Biochemist: The target is an HPr-rel-A system PqqD family protein from Rhodoferax koreense: MSLWSRAGSGEHVYREWPDEDHAVVYDAASGSTHLVELLGMEVLQLLESSPRTPAEIAEVLAARFDEQDGPAIVEYIKTTLLQLQDAGLVVSKSL

The starting design is an 83-residue minibinder: QSLSEKEINFTIIFNDPDLDEEEITEKLRRLVSRAALLAAEATGEPLDAEEAERLFEDGKVEPDFKKIKNGIKVNVKILLLKN

Computed backbone of the complex, before any changes:
């Protein structure tokens, strides 16, 4: 089980467009710009308020996953978190 | 050692490992323009929408593709040279 939180403490600026499947995240503290899938933006926004496990994130975002089973949703969230970690946007610790 | 050039750097990860190069390139065309405008606005650098839309066709975009376990990682460098 892993607890995920947002990396750093700087302000993030998000921009999305209705006709794109990626959003832009600008990290004011580092000056870096990232393109993330829309699910990744929603995951980041959830982590703005508190650290969460993949299961907790999947529970909040379950409505986006029409009729998919719980384990599959959690695995997709874990994949998204790993991508955000590779971009330097989130960190994890083992519980 | 550096000239009067400006760089905008970002990373894109596509969650579909089966995307081919043409599909990725099409996505890059739109996303690069939008990402460059936001980055320029955030840093106070001058870049207007017409300049941003021409970045790709003007040869100002340097994509580097790398296959990863669950998708494709693209590192993008945009070179904005002084007029």
């Amino acid at each position: 089980m892993s607890l995920w939180s947002r990396a750093g403490s700087g302000e993030h600026v998000y921009r999305e467009w209705p006709d794109e499947d990626h959003a832009v995240v600008y990290d004011a503290a580092s000056g870096s710009t990232h393109l993330v899938e829309l699910l990744g933006m929603e995951v980041l926004q959830l982590l703005e308020s508190s650290p969460r496990t993949p299961a907790e994130i999947a529970e909040v975002l379950a409505a986006r996953f029409d009729e998919q089973d719980g384990p599959a949703i959690v695995e997709y969230i874990k994949t998204t978190l790993l991508q955000l970690q590779d971009a330097g946007l989130v960190v994890s610790k083992s519980l | 050692q550096s000239l009067s050039e400006k760089e905008i750097n970002f990373t894109i990860i596509f969650n579909d490992p089966d995307l081919d190069e043409e599909e990725i390139t099409e996505k890059l065309r739109r996303l690069v323009s939008r990402a460059a405008l936001l980055a320029a606005e955030a840093t106070g650098e001058p870049l207007d929408a017409e300049e941003a839309e021409r970045l790709f066709e003007d040869g100002k975009v340097e994509p580097d593709f790398k296959k990863i376990k669950n998708g494709i990682k693209v590192n993008v460098k945009i070179l904005l040279l002084k007029n």

Where do they meet?

Structural biologist: The binder's first strand pairs with the target strand carrying L35. Its first helix lies across target W17, V24 and Y26 and reaches an acidic loop, D19 to D21. A binder loop and the third strand meet the target helix bearing Q83 and D86. All structures and binding changes here are computed, not measured.

Biochemist: Binder I12 rests on target L35, and binder R30 pairs with target E20. What's the verdict on I to F at position 12 with R to Y at 30?

Structural biologist: Unfavorable: weaker predicted binding, so the starting design remains the parent. No reliable pose emerges. Crowding on the strand or a lost charge pair could be responsible.

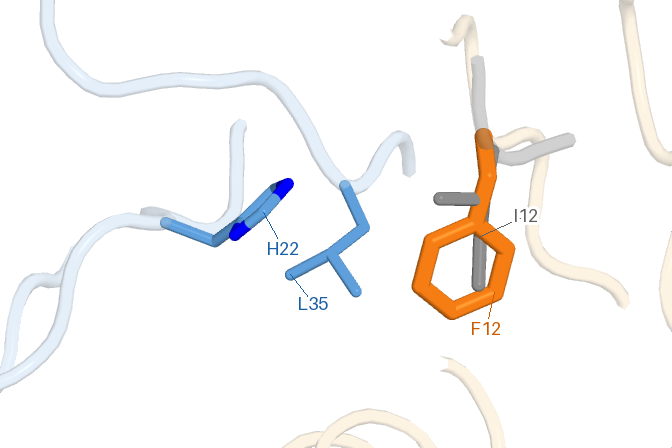
I to F at 12 beside target H22 and L35, with the old side chain gray, the new orange and target residues blue. Only one of the repeated predictions is pictured each time, with dashes for its possible hydrogen bonds; some don't hold up in repeat predictions, and the text doesn't count them.

Biochemist: Binder I13, on the first strand, touches target Q83. Should I expect I to L at position 13 to change binding?

Structural biologist: Yes, for the better in the prediction, making this mutant the parent. L13 reaches target A87 and gains a backbone hydrogen bond with target L35. Leucine branches farther from the backbone, which may let the strands pair more closely.

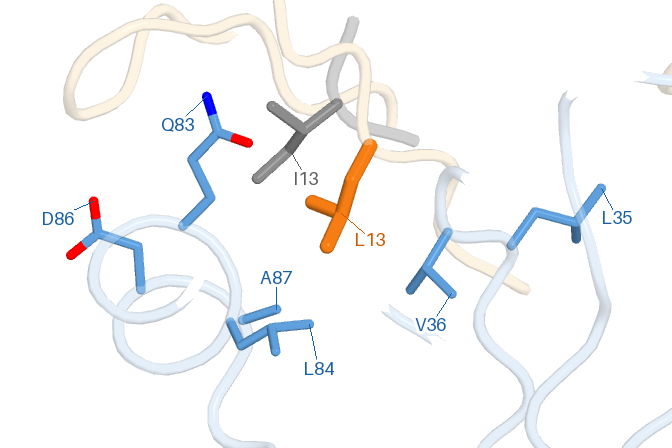
I to L at 13, with target L35, Q83 and A87.

Biochemist: Binder I12 contacts target L35, while loop residue N70 touches target T79 and bonds to Q83. Would I to V at position 12 with N to T at 70 be an upgrade?

Structural biologist: No, a predicted downgrade, and the parent stays. V12 keeps its contact and T70 adds packing against target L82 and Q83, but binder I68 loses target Q83 and D86. These mixed changes don't clearly explain the result.

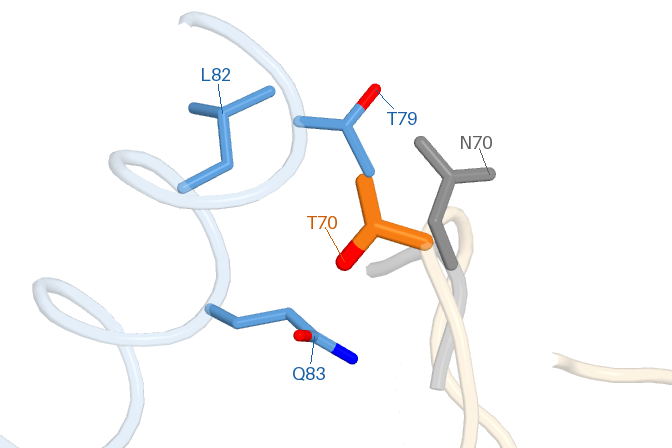
N to T at 70, with target T79, L82 and Q83.

Biochemist: On the binder helix, R34 lies against target W17 and pairs with D19 and E20, while binder E41 pairs with target R15. What's the verdict on R to E at position 34 with E to R at 41?

Structural biologist: Very unfavorable: much weaker predicted binding, with no dependable pose. Neither is kept. Both mutations put like charges together, so repulsion is plausible, though their effects can't be separated.

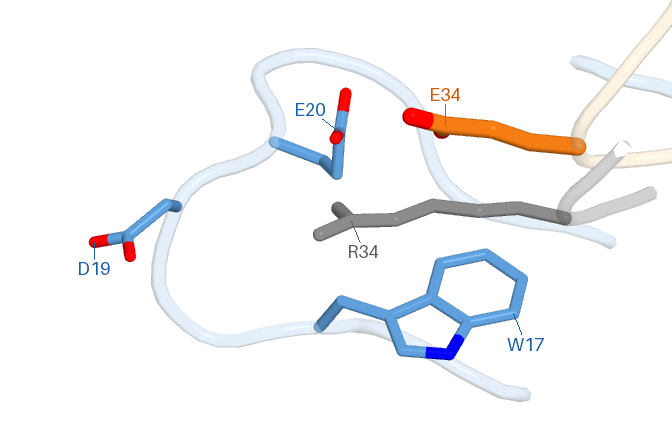
R to E at 34, with target W17, D19 and E20.

Biochemist: Binder F10 covers target T33 and L35, and binder R30 pairs with target E20. Would F to L at position 10 with R to Y at 30 leave binding intact?

Structural biologist: No, predicted binding falls sharply, so the parent stands. The mutant can't be placed with confidence. That makes Y30 a suspect, since the earlier mutant carrying it also suffers, but neither isolates it.

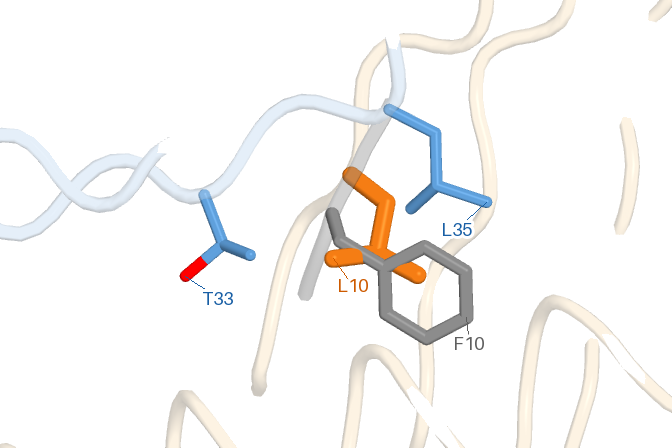
F to L at 10, with target T33 and L35.

Biochemist: Binder loop residue N15 contacts target Q83 and bonds through its backbone to E37. Suppose N to S at position 15 joins the earlier I to V at 12 and N to T at 70. An upgrade?

Structural biologist: Yes, a predicted upgrade, and all three carry forward. S15 adds a side-chain hydrogen bond to target E37 and leaves Q83, against which binder T70 packs. The other two mutations lose without it, so serine makes the difference here, perhaps by fitting E37 while freeing room around Q83.

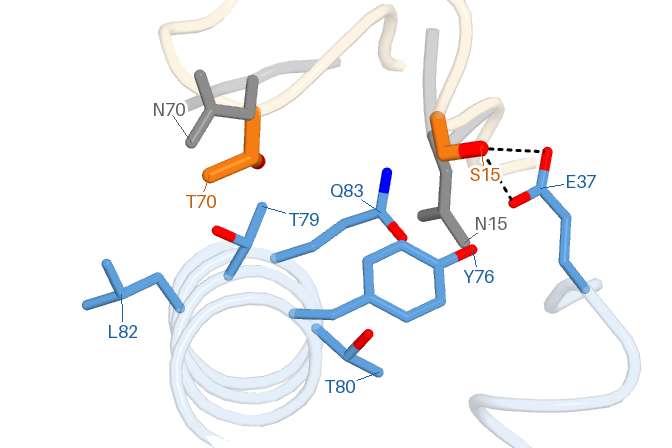
N to S at 15 and N to T at 70, with target E37, L82 and Q83.

Biochemist: Binder helix residue T43 has no lasting contact, and loop residue I68 only grazes target D86. What's the verdict on T to Q at position 43 with I to K at 68?

Structural biologist: Favorable: stronger predicted binding, and a new parent. K68 forms a salt bridge with target D86, while Q43 finds no steady partner. The charge pair is the visible gain, though neither mutation appears alone.

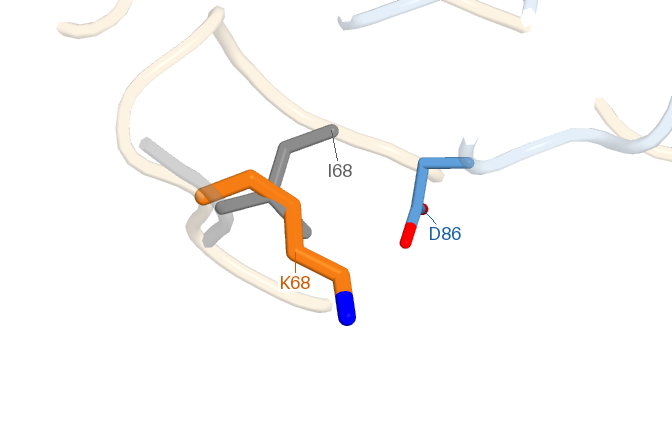
I to K at 68, with target D86.

Biochemist: On the binder's third strand, I72 brushes target Q83, and binder K73 pairs with target D86. Should I expect I to V at position 72 with K to R at 73 to change binding?

Structural biologist: It stays about the same in the model, so the parent remains. V72 makes no persistent contact. R73 keeps the salt bridge and adds a bond to the backbone of target D86, suggesting either positive side chain serves.

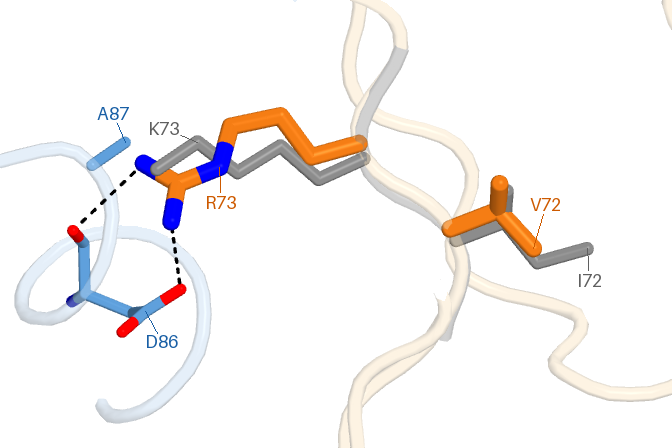
K to R at 73 and I to V at 72, with target D86 and A87.

Biochemist: Binder A39, in the helix, has no regular partner. Would A to H at position 39 be an upgrade?

Structural biologist: Yes, a computed upgrade, and it joins the parent. H39 hydrogen-bonds to target T33, and binder Q43 now bonds to target Y26. The longer polar side chain probably spans a gap that alanine cannot.

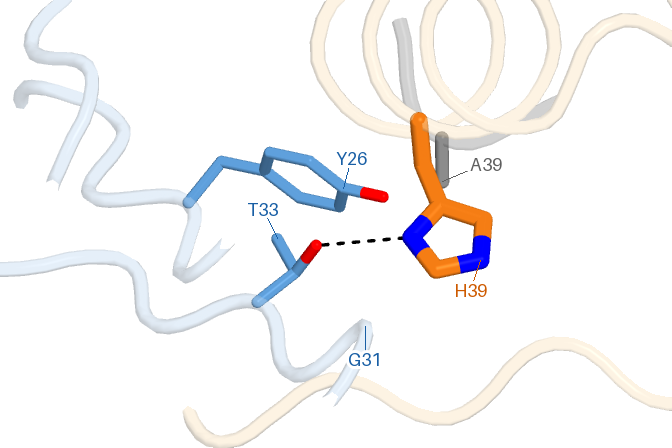
A to H at 39, with target Y26, G31 and T33.

Biochemist: Binder L13 sits against target Q83 and A87, and binder S15 bonds to target E37. What's the verdict on reverting both, L to I at position 13 and S to N at 15?

Structural biologist: Strongly unfavorable: far weaker predicted binding, so both are dropped. I13 misses target A87, and binder F14 loses its backbone bond to target Q83. N15 still bonds to target E37 but also presses against it and Q83, so fit seems to matter beyond that hydrogen bond.

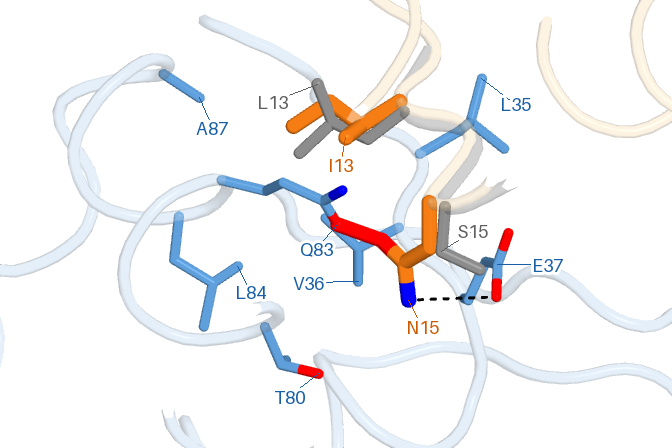
L to I at 13 and S to N at 15, with target E37, Q83 and A87.

Biochemist: Binder helix residue L38 leans on target R15. Would L to V at position 38 leave binding intact?

Structural biologist: Intact, by prediction, and the parent keeps leucine. V38 touches target R15, W17 and V24 without an advantage. This patch apparently accepts either aliphatic side chain.

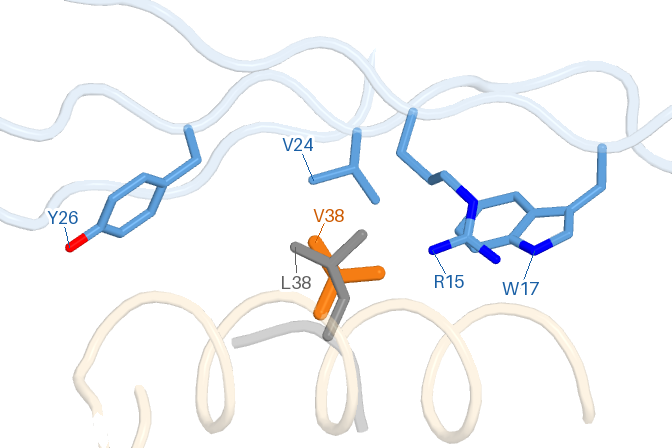
L to V at 38, with target R15, W17, V24 and Y26.

Biochemist: Binder R34 still covers target W17 and pairs with D19 and E20. Suppose R to K at position 34 accompanies L to V at 38. Is that an upgrade?

Structural biologist: No, more of a wash in the model, leaving the parent unchanged. K34 retains target W17 and E20, while both it and binder R30 lose target D19. That suggests the D19 contacts are dispensable.

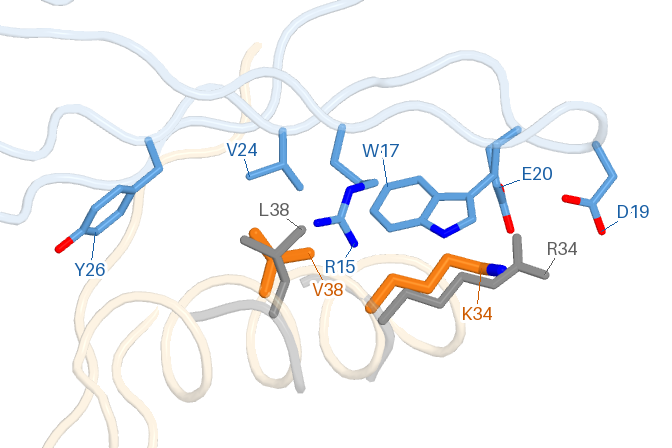
R to K at 34 and L to V at 38, with target R15, W17, E20 and V24.

Biochemist: Binder A42 nestles against target Y26. What's the verdict on A to P at position 42?

Structural biologist: Very unfavorable: much weaker computed binding, so alanine stays. P42 gains a backbone bond to target R15, but the packing on Y26 disappears, as does binder Q43's bond to that ring's hydroxyl. Proline lacks the amide hydrogen a helix uses and probably distorts this stretch.

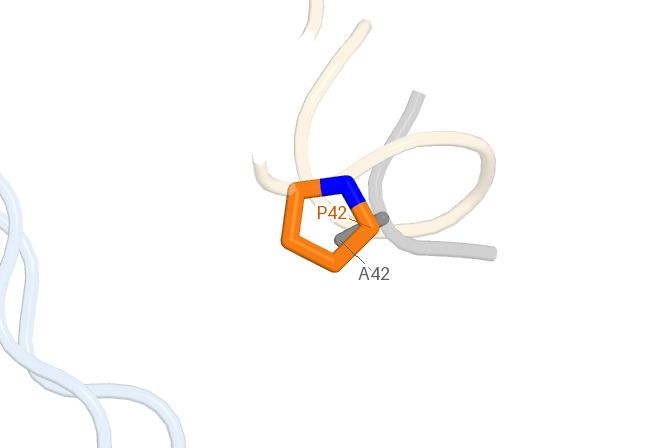
A to P at 42, with the old binder laid onto the new pose and no target residue close enough to draw.

Biochemist: Given binder R34's packing on target W17 and its salt bridges, should I expect R to M at position 34 to change binding?

Structural biologist: Yes, for the worse in the prediction, and it isn't kept. M34 holds target W17 but forms no salt bridge. The lysine mutant shares its lost D19 contacts and fares well enough, so the missing interaction with target E20 is the likely cost.

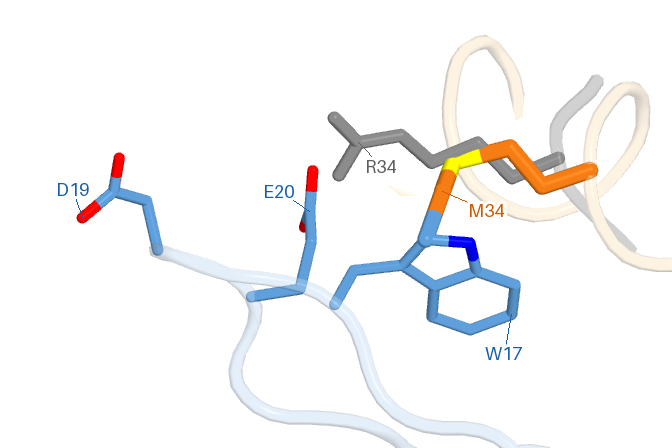
R to M at 34, with target W17, D19 and E20.

Biochemist: Binder S15, H39 and Q43 bond to target E37, T33 and Y26, respectively. Would S to N at position 15, H to A at 39 and Q to T at 43 be an upgrade?

Structural biologist: No, a large predicted downgrade, so the parent holds. N15 keeps target E37, but the bonds to T33 and Y26 vanish, along with binder A42's packing. A loosened helix and a poorer loop fit may both contribute.

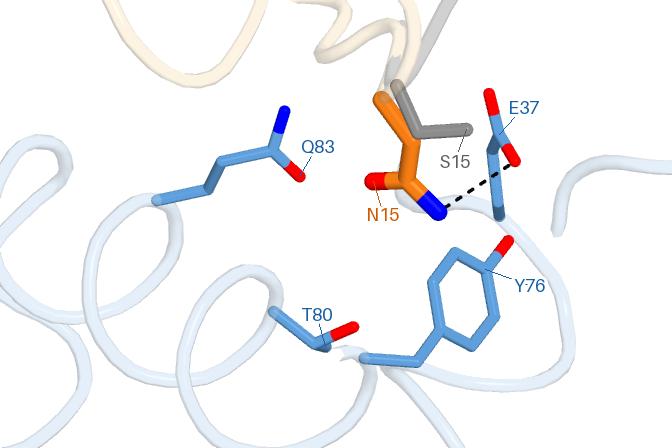
S to N at 15, with target E37, Y76, T80 and Q83.

Biochemist: Binder F10 lies over target T33 and L35, and binder R34 engages target W17, D19 and E20. What's the verdict on F to I at position 10 with R to K at 34?

Structural biologist: Favorable: stronger predicted binding, and both are kept. I10 preserves the strand contacts, and K34 retains target W17 and E20. Binder L38 and H39 gain packing on target Y26 and T33, respectively. The smaller, strand-friendly isoleucine may let the helix settle closer, but its contribution isn't isolated.

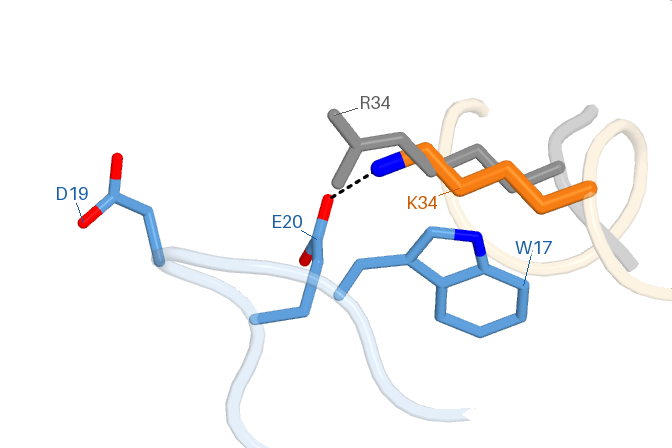
R to K at 34, with target W17, D19 and E20.

Biochemist: Which design comes out best overall?

Structural biologist: That last mutant, which has a confidently modelled interface and is predicted to bind far better than the start: QSLSEKEINITVLFSDPDLDEEEITEKLRRLVSKAALLHAEAQGEPLDAEEAERLFEDGKVEPDFKKKKTGIKVNVKILLLKN

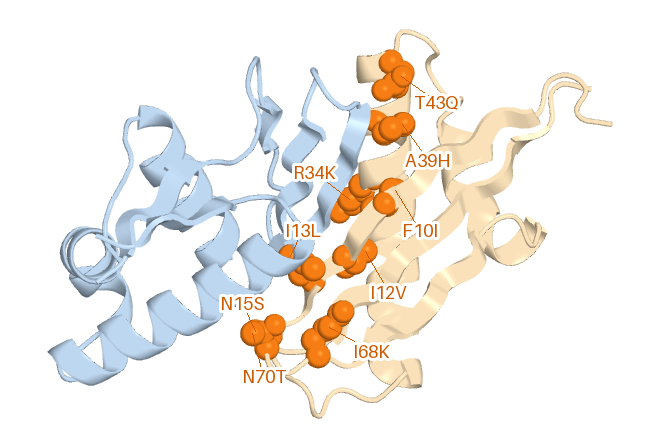
The final complex, with the target pale blue, the binder pale orange and side chains that differ from the start as orange spheres.

Biochemist: So what does this target want from a binder?

Structural biologist: The predictions favor a binder strand paired with target T33 and L35, with hydrophobic side chains at 10 and 12, leucine at 13 reaching target A87, and a small serine at 15 bonding to target E37. Along the binder helix, they favor an aliphatic residue at 38, histidine at 39 for target T33, and alanine at 42 with glutamine at 43 against target Y26.

They also favor positive binder residues facing both acidic patches: 27, 30 and 34 toward target D21 and E20, and 68 and 73 toward target D86. Lysine or arginine suits 34, offering charge plus a long stem to lie on target W17.

They disfavor proline at 42, uncharged methionine at 34, reversing the charges at 34 and 41 together, and the combinations that restore asparagine at 15 or put tyrosine at 30.